A tryptophan in a loop, with a second tryptophan on the helix just before it, marks the site studied here on the actinomycete phosphate regulon transcriptional regulatory protein PhoB (SphR).

Target sequence: MPAVRRLQLGSLTIDTGRLTVEIDDEEVHLTPTELRILMLLTEEPGNVYSREKMAYTVWGYQWAGDSRVVDVHIQRLRKKIGSTRIETVRGFGYRFAG

Starting sequence of the 81-residue minibinder: QNRENLKMLAREIIEIIEEGEDPDESEAVYKAAEYIIKSPELRPILREVARERGKSYEELRRFLVRFIESYRRNGYLRWLQ

Predicted structure:
Amino acid sequence: MPAVRRLQLGSLTIDTGRLTVEIDDEEVHLTPTELRILMLLTEEPGNVYSREKMAYTVWGYQWAGDSRVVDVHIQRLRKKIGSTRIETVRGFGYRFAG
Amino acid sequence: QNRENLKMLAREIIEIIEEGEDPDESEAVYKAAEYIIKSPELRPILREVARERGKSYEELRRFLVRFIESYRRNGYLRWLQ
Repeated sequence: MPAVRRLQLGSLTIDTGRLTVEIDDEEVHLTPTELRILMLLTEEPGNVYSREKMAYTVWGYQWAGDSRVVDVHIQRLRKKIGSTRIETVRGFGYRFAG
Repeated sequence: QNRENLKMLAREIIEIIEEGEDPDESEAVYKAAEYIIKSPELRPILREVARERGKSYEELRRFLVRFIESYRRNGYLRWLQ
């Protein structure tokens, strides 16, 4: 029985059951979109996700806007959990780096 | 389907605009606001968001238009009171 309720990534803890995120045991508030992005990026740490793939995953294939709106949420997420944890892979997208 | 996800996007963009300016976010937020207001398929969603916020659709639409116009003129700006 899988028990991936708490994913520990260095000082970052993601509780997928409670939908909470902690840095060094202090809770960090994420919006639903920020949390979905973080969960996607941490499904396979190190995987590169294009903006289009991220937008499709979070908002669905009916999203016809500019996928660069993902950048707004990435920037806000970085401010909340640390700018080095999410790496921009120029020309390709984003990945969780640690 | 994806309706709830798009509603969440619209709500969040409006909240980001209301929080105030971050110059690094301004272009992306502007483009999202443009998409939201120009897309006929998002009109019912925007009506729902307006209702949730105790506003008429026209009030919320005008708020977004004012932001878009301010960005086009100045390159960014939170101007809400």

All structures, and the binding outcomes drawn from them, were computed rather than measured. The starting design could not be placed reliably on the target. Each step mutated the parent, meaning the best design so far, and was judged against it.

## Step 1: Asn5 and Met8

The binder carrying Asn5 to Gly and Met8 to Leu was predicted to grip the target more tightly. Its first helix now had a defined position, with Leu8 resting against target Pro32 and Thr33, and Gly5 grazing target Val58 and Trp59. Leucine plausibly suited the nonpolar proline ring, although neither mutation was tested alone. Both were carried forward.

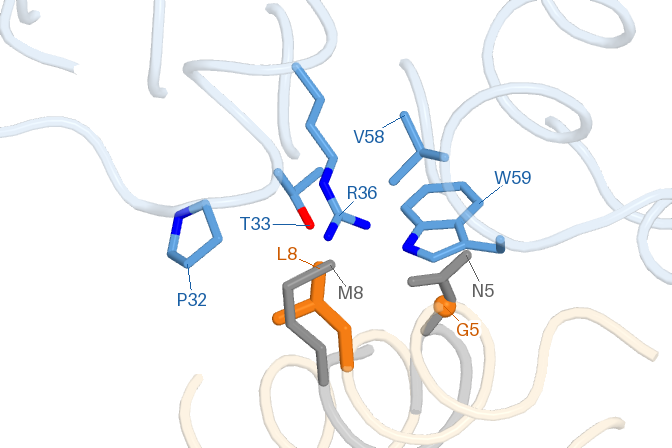
Met8 to Leu and Asn5 to Gly, with old side chains gray, new ones orange, and target residues including Pro32, Thr33 and Trp59 blue. Here and below, any dashes link polar atoms that lie close in one sampled model; only those that persist from model to model count as bonds in the text.

## Step 2: Glu12 and Ile16

Glu12 to Ser with Ile16 to Thr produced much weaker predicted binding. In the parent's first helix, Glu12 hydrogen-bonded to target Thr33 and lay against His73, while Ile16 leaned on target Arg76. The shorter replacements may have fallen short of these partners, and no reliable complex emerged.

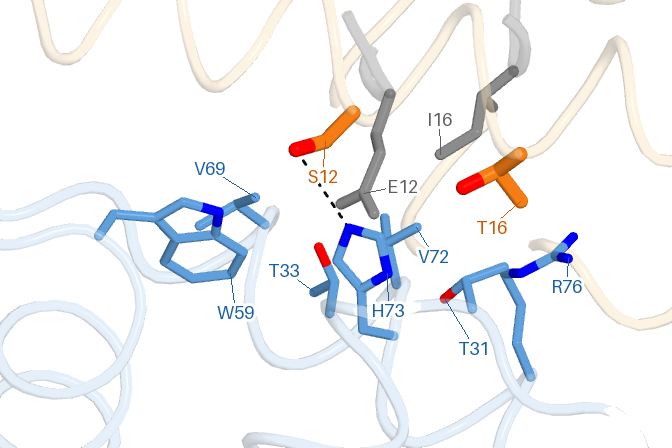
Glu12 to Ser and Ile16 to Thr, near target Thr33, His73 and Arg76.

## Step 3: Leu9

According to the prediction, Leu9 to Asp made the binder far worse at holding the target. Leu9, on the first helix, had nestled among target Trp59, Trp63 and Val69. The mutant had no dependable placement, probably because burying a carboxylate in this hydrophobic patch was costly.

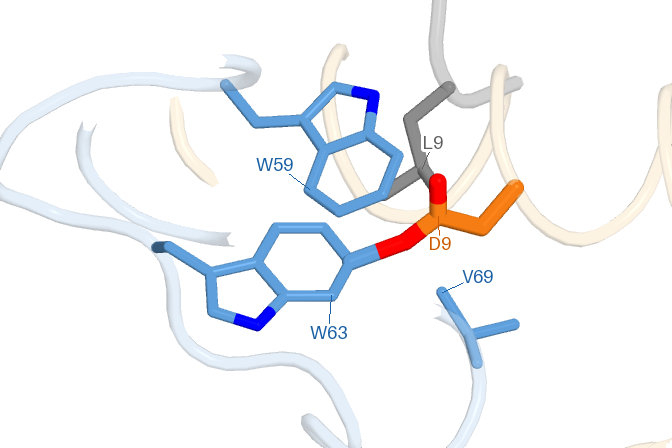
Leu9 to Asp, beside target Trp59, Trp63 and Val69.

## Step 4: Leu9

The Leu9 to Phe form was predicted to grip the target far more tightly. Phenylalanine met the same target residues, Trp59, Trp63 and Val69, but its aromatic ring presumably fitted the tryptophans better. Elsewhere, binder Asn2 reached target Tyr61, binder Leu8 reached target Arg36, and binder Tyr35 gained a hydrogen bond to the backbone of target Ala64. This design became the parent.

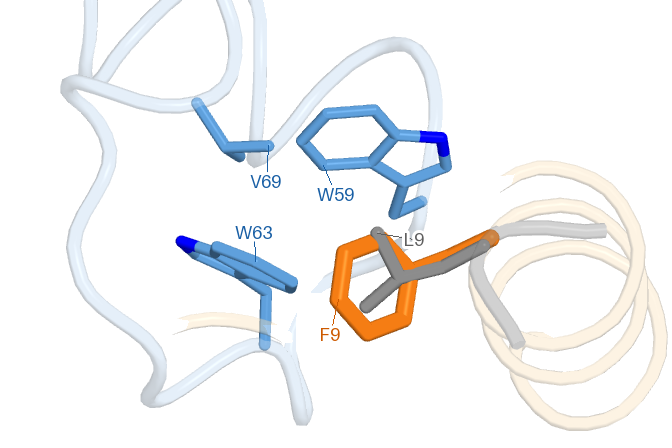
Leu9 to Phe, beside target Trp59, Trp63 and Val69.

## Step 5: Asn2 and Tyr35

Asn2 to Ser with Tyr35 to Val gave much weaker computed binding. Tyr35, on the second helix, had covered target loop residues Trp63, Ala64 and Gly65; valine reached only Trp63 and could not supply the hydrogen bond. Binder Ser2 also gave up the contact with target Tyr61, so either mutation could have contributed.

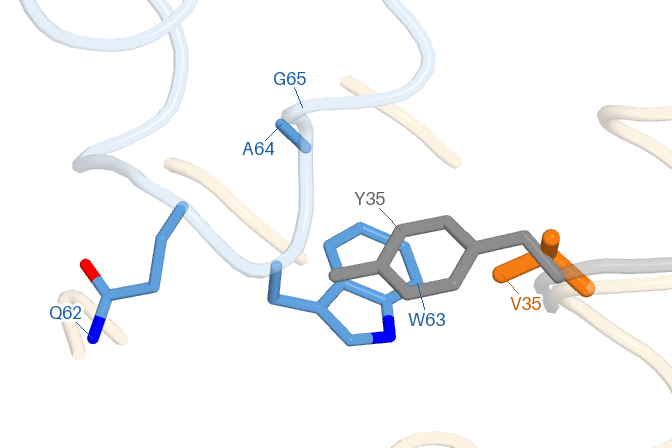
Tyr35 to Val, near target Trp63, Ala64 and Gly65.

## Step 6: Gly5 and Tyr35

In the prediction, Gly5 to Trp with Tyr35 to Ser left the binder far worse at holding the target. The new tryptophan lay against target Trp59 and Gly60, where glycine had made little contact. Serine, however, only brushed target Trp63, and the loss of the tyrosine's loop contacts may have outweighed any gain.

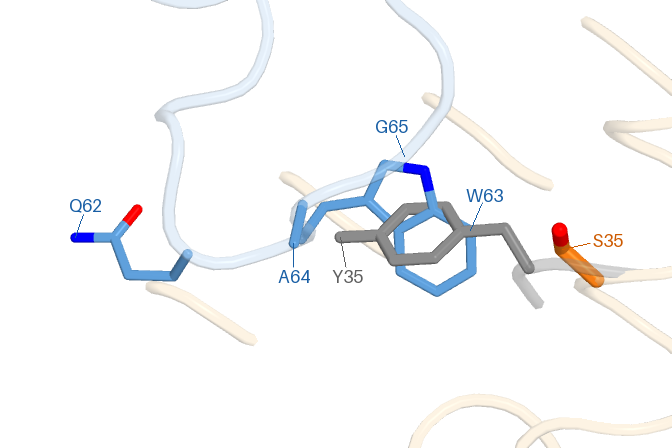
Tyr35 to Ser, near target Trp63, Ala64 and Gly65.

## Step 7: Glu12 and Tyr35

With Glu12 to Ser and Tyr35 to Gln, the modelled binder gripped the target far less tightly. Ser12 hydrogen-bonded to target Trp59 and His73 in place of Thr33, while Gln35 retained only target Trp63. The salt bridge from binder Lys31 to target Asp66 also disappeared. New hydrogen bonds, including one from binder Glu15 to target Thr31, apparently did not compensate.

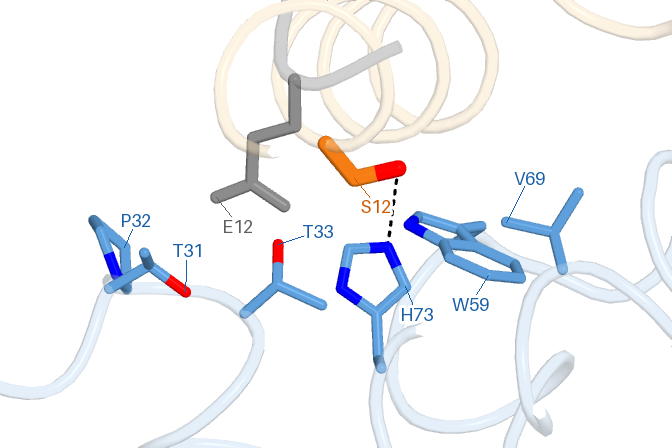
Glu12 to Ser, with target Thr33, Trp59 and His73.

## Step 8: Ile16 and Ala28

What Ile16 to Arg and Ala28 to Met produced was much weaker predicted binding. Ile16 had rested on target Arg76, and Ala28, on the second helix, had skimmed target Arg68, Val69 and Val72. Repulsion between arginines or crowding by methionine was plausible, but the mutant yielded no trustworthy complex to inspect.

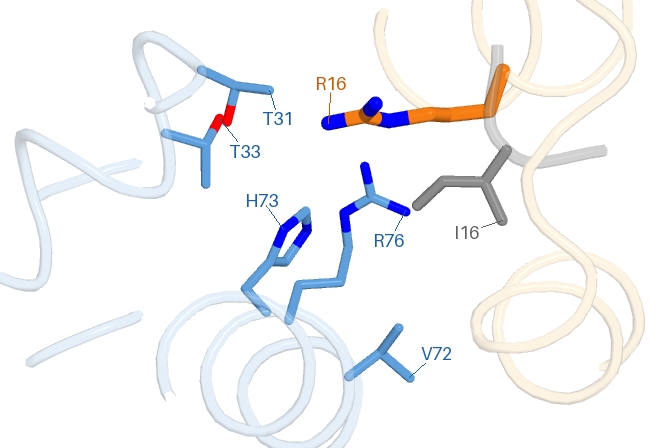
Ile16 to Arg, near target Val72, His73 and Arg76.

## Step 9: Val29

Val29 to Ile was predicted to make the binder worse at holding the target. The larger side chain, on the second helix, settled against target Val72, which valine had scarcely reached. However, the first helix lost contacts with target Tyr61 and Arg36, along with the backbone hydrogen bond between binder Leu6 and target Trp59. The added bulk may have shifted the binder's seating.

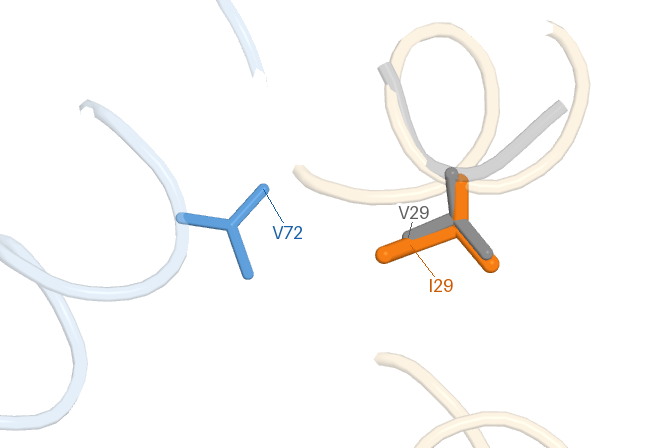
Val29 to Ile, beside target Val72.

## Step 10: Phe9

The Phe9 to Gly form was expected to grip the target far less tightly. Removing the ring that lay among target Trp59, Trp63 and Val69 left no credible binding arrangement. Glycine offered the hydrophobic patch no side chain and may also have loosened the first helix.

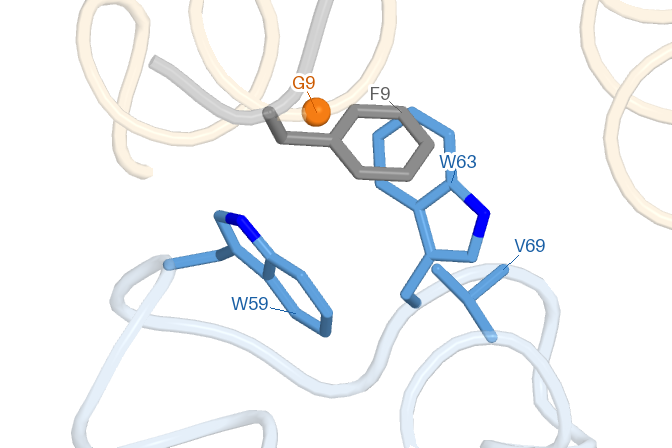
Phe9 to Gly, beside target Trp59, Trp63 and Val69.

## Step 11: Tyr35

Tyr35 to Leu produced much weaker modelled binding. Leucine kept the contact with target Trp63 but lost Ala64 and Gly65, including the hydrogen bond. This single mutation suggested that hydrophobicity was insufficient here, and that the target loop favored tyrosine's long ring and terminal hydroxyl.

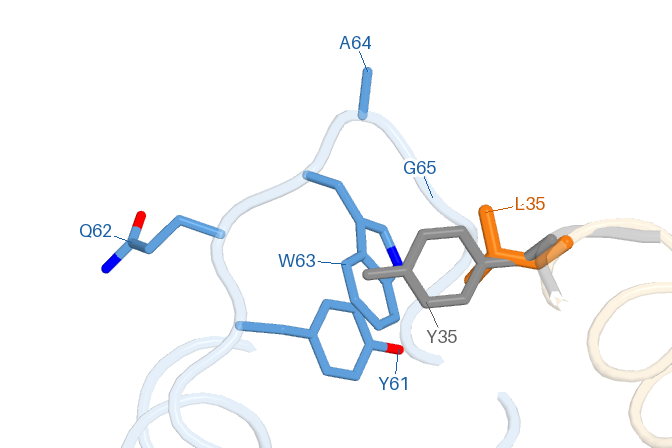
Tyr35 to Leu, near target Trp63, Ala64 and Gly65.

## Step 12: Leu6 and Glu12

According to the prediction, Leu6 to Phe with Glu12 to Gly made the binder far worse at holding the target. Phe6, on the first helix, still lay against target Trp63 but lacked the backbone hydrogen bond to Trp59. Gly12 lost the glutamate's hydrogen bonds to target Thr33 and may have destabilized the helix. The two effects could not be separated.

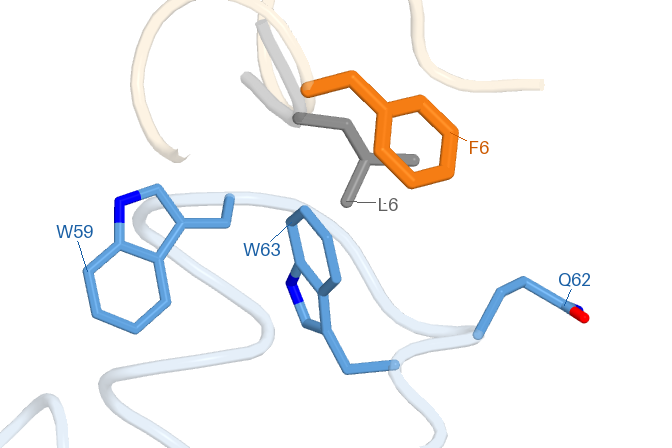
Leu6 to Phe, with target Trp59, Gln62 and Trp63.

## Step 13: Glu12

The Glu12 to Ser form was computed to grip the target far less tightly. Glutamate had hydrogen-bonded to both the backbone and side chain of target Thr33. Serine touched target Thr33 and Trp59 and bonded to His73, while binder Glu15 took up a bond to Thr33. This rearrangement seemed a poor substitute for a well-placed carboxylate at the start of a target helix, where backbone amides are exposed.

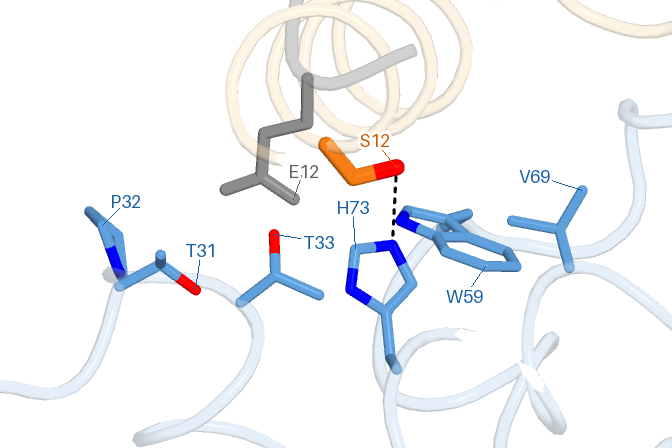
Glu12 to Ser, with target Thr33, Trp59 and His73.

## Step 14: Leu6 and Ile16

Leu6 to Met with Ile16 to Trp gave weaker predicted binding. Tryptophan spread beyond target Arg76 onto Val69, Val72 and His73, while Met6 kept target Trp63 but lost the backbone bond to Trp59. The salt bridge from binder Asp22 to target Lys79 also broke, so the broader contact may have come at the expense of fit elsewhere.

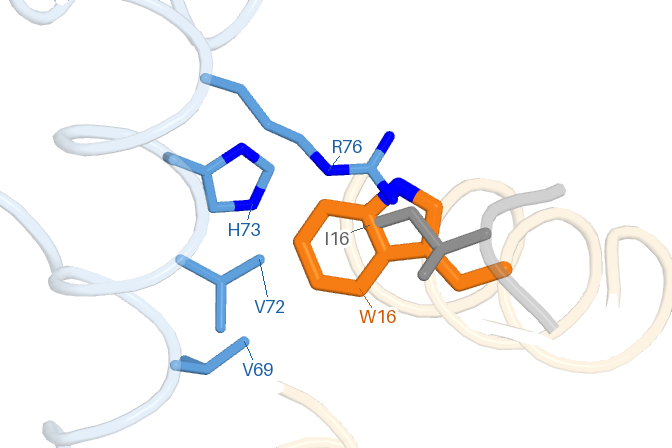
Ile16 to Trp, with target Val69, Val72, His73 and Arg76.

## Step 15: Leu8 and Gly20

As modelled, Leu8 to Lys with Gly20 to Ala made the binder far worse at holding the target. Leu8 had lain against target Pro32 and Arg36, and Gly20, in the loop between the binder's first two helices, had grazed target Arg76. The mutant could not be positioned reliably, perhaps because lysine repelled Arg36 or alanine strained the turn.

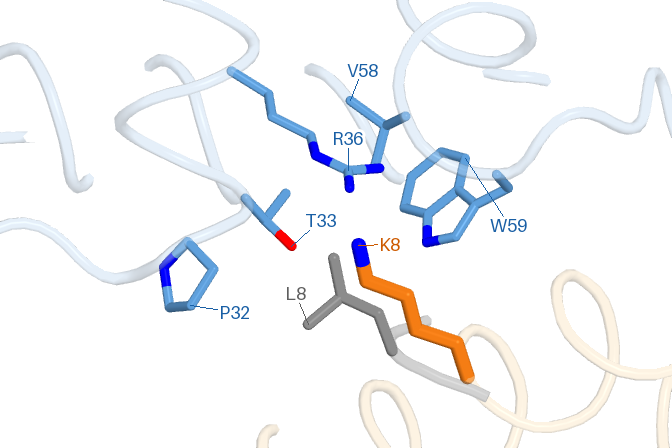
Leu8 to Lys, near target Pro32, Thr33 and Arg36.

## Step 16: Val29 and Ala32

The binder carrying Val29 to Ile and Ala32 to Ser was predicted to grip the target more tightly. Ile29 again met target Val72, while binder Ser32, like the alanine before it, hardly touched target Val69. Since Ile29 alone had been unfavorable, serine made the difference in this background, though its contacts did not explain why. Both mutations entered the parent.

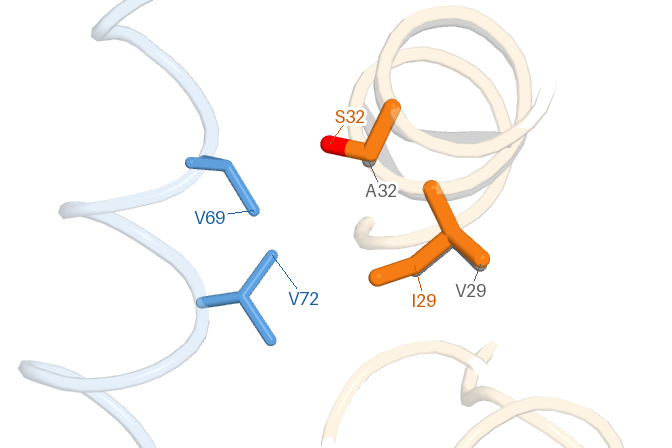
Val29 to Ile and Ala32 to Ser, beside target Val69 and Val72.

## Step 17: Gly5 and Glu21

Gly5 to Val with Glu21 to Tyr produced weaker computed binding. Valine made fuller contact with target Trp59, and binder loop position 21 stayed on the fringe of target Arg76. That arginine exchanged its salt bridge with binder Glu19 for a hydrogen bond to the backbone of binder Gly20, and binder Ile29 left target Val72. These indirect changes may have accounted for the decline.

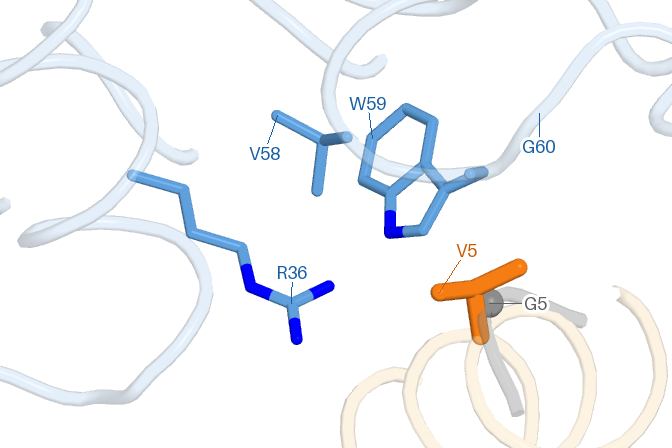
Gly5 to Val, near target Val58, Trp59 and Gly60.

## Step 18: Ile16 and Glu25

Ile16 to Asn with Glu25 to Trp was predicted to make the binder far worse at holding the target. Asn16 replaced nonpolar contact with target Arg76 by a hydrogen bond. Trp25, on the second helix, still touched target Val72 but forfeited the glutamate's salt bridge to Arg76. The bridges from binder Glu19 and Asp22 vanished too, suggesting that lost charge pairing contributed.

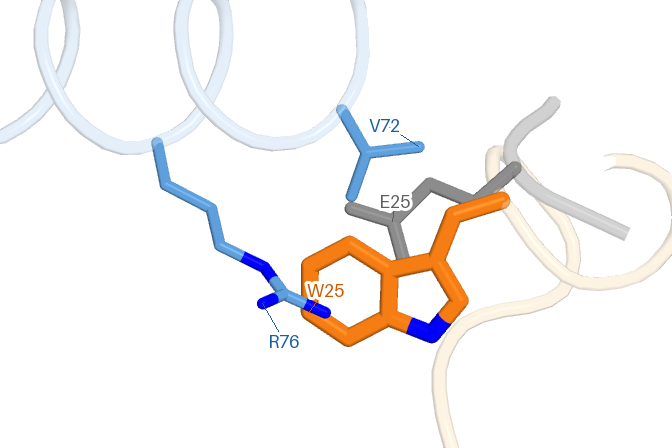
Glu25 to Trp, beside target Val72 and Arg76.

## The resulting design

The best design came from step 16 and was predicted to bind far more tightly than the start. It combined Asn5 to Gly, Met8 to Leu, Leu9 to Phe, Val29 to Ile and Ala32 to Ser.

Final sequence: QNREGLKLFAREIIEIIEEGEDPDESEAIYKSAEYIIKSPELRPILREVARERGKSYEELRRFLVRFIESYRRNGYLRWLQ

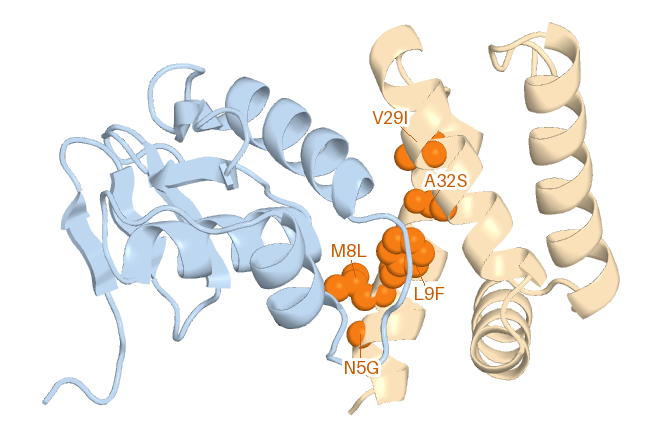
The final complex, with the target pale blue, the binder pale orange, and side chains that differ from the start as orange spheres.

The predictions most clearly favored three binder side chains, each supported by a single mutation: an aromatic Phe9 among target Trp59, Trp63 and Val69; a long, acidic Glu12 bonded to target Thr33; and Tyr35 along the target loop, bonded to the Ala64 backbone.

With less direct support, they favored aliphatic residues at binder positions 6, 8 and 16, against target Trp63, Pro32 and Arg76 respectively, and glycine at position 5. Complementary charges completed the modelled interface, with binder Glu19 and Glu25 facing target Arg76, binder Asp22 facing target Lys79, and binder Lys31 facing target Asp66. Binder Ile29 was favored only in company with Ser32.

The predictions disfavored aspartate or glycine at position 9, shortening Glu12, and every replacement tried for Tyr35. Paired mutations also argued against placing positive charges near the target's arginines, or adding bulk at the cost of existing salt bridges and hydrogen bonds.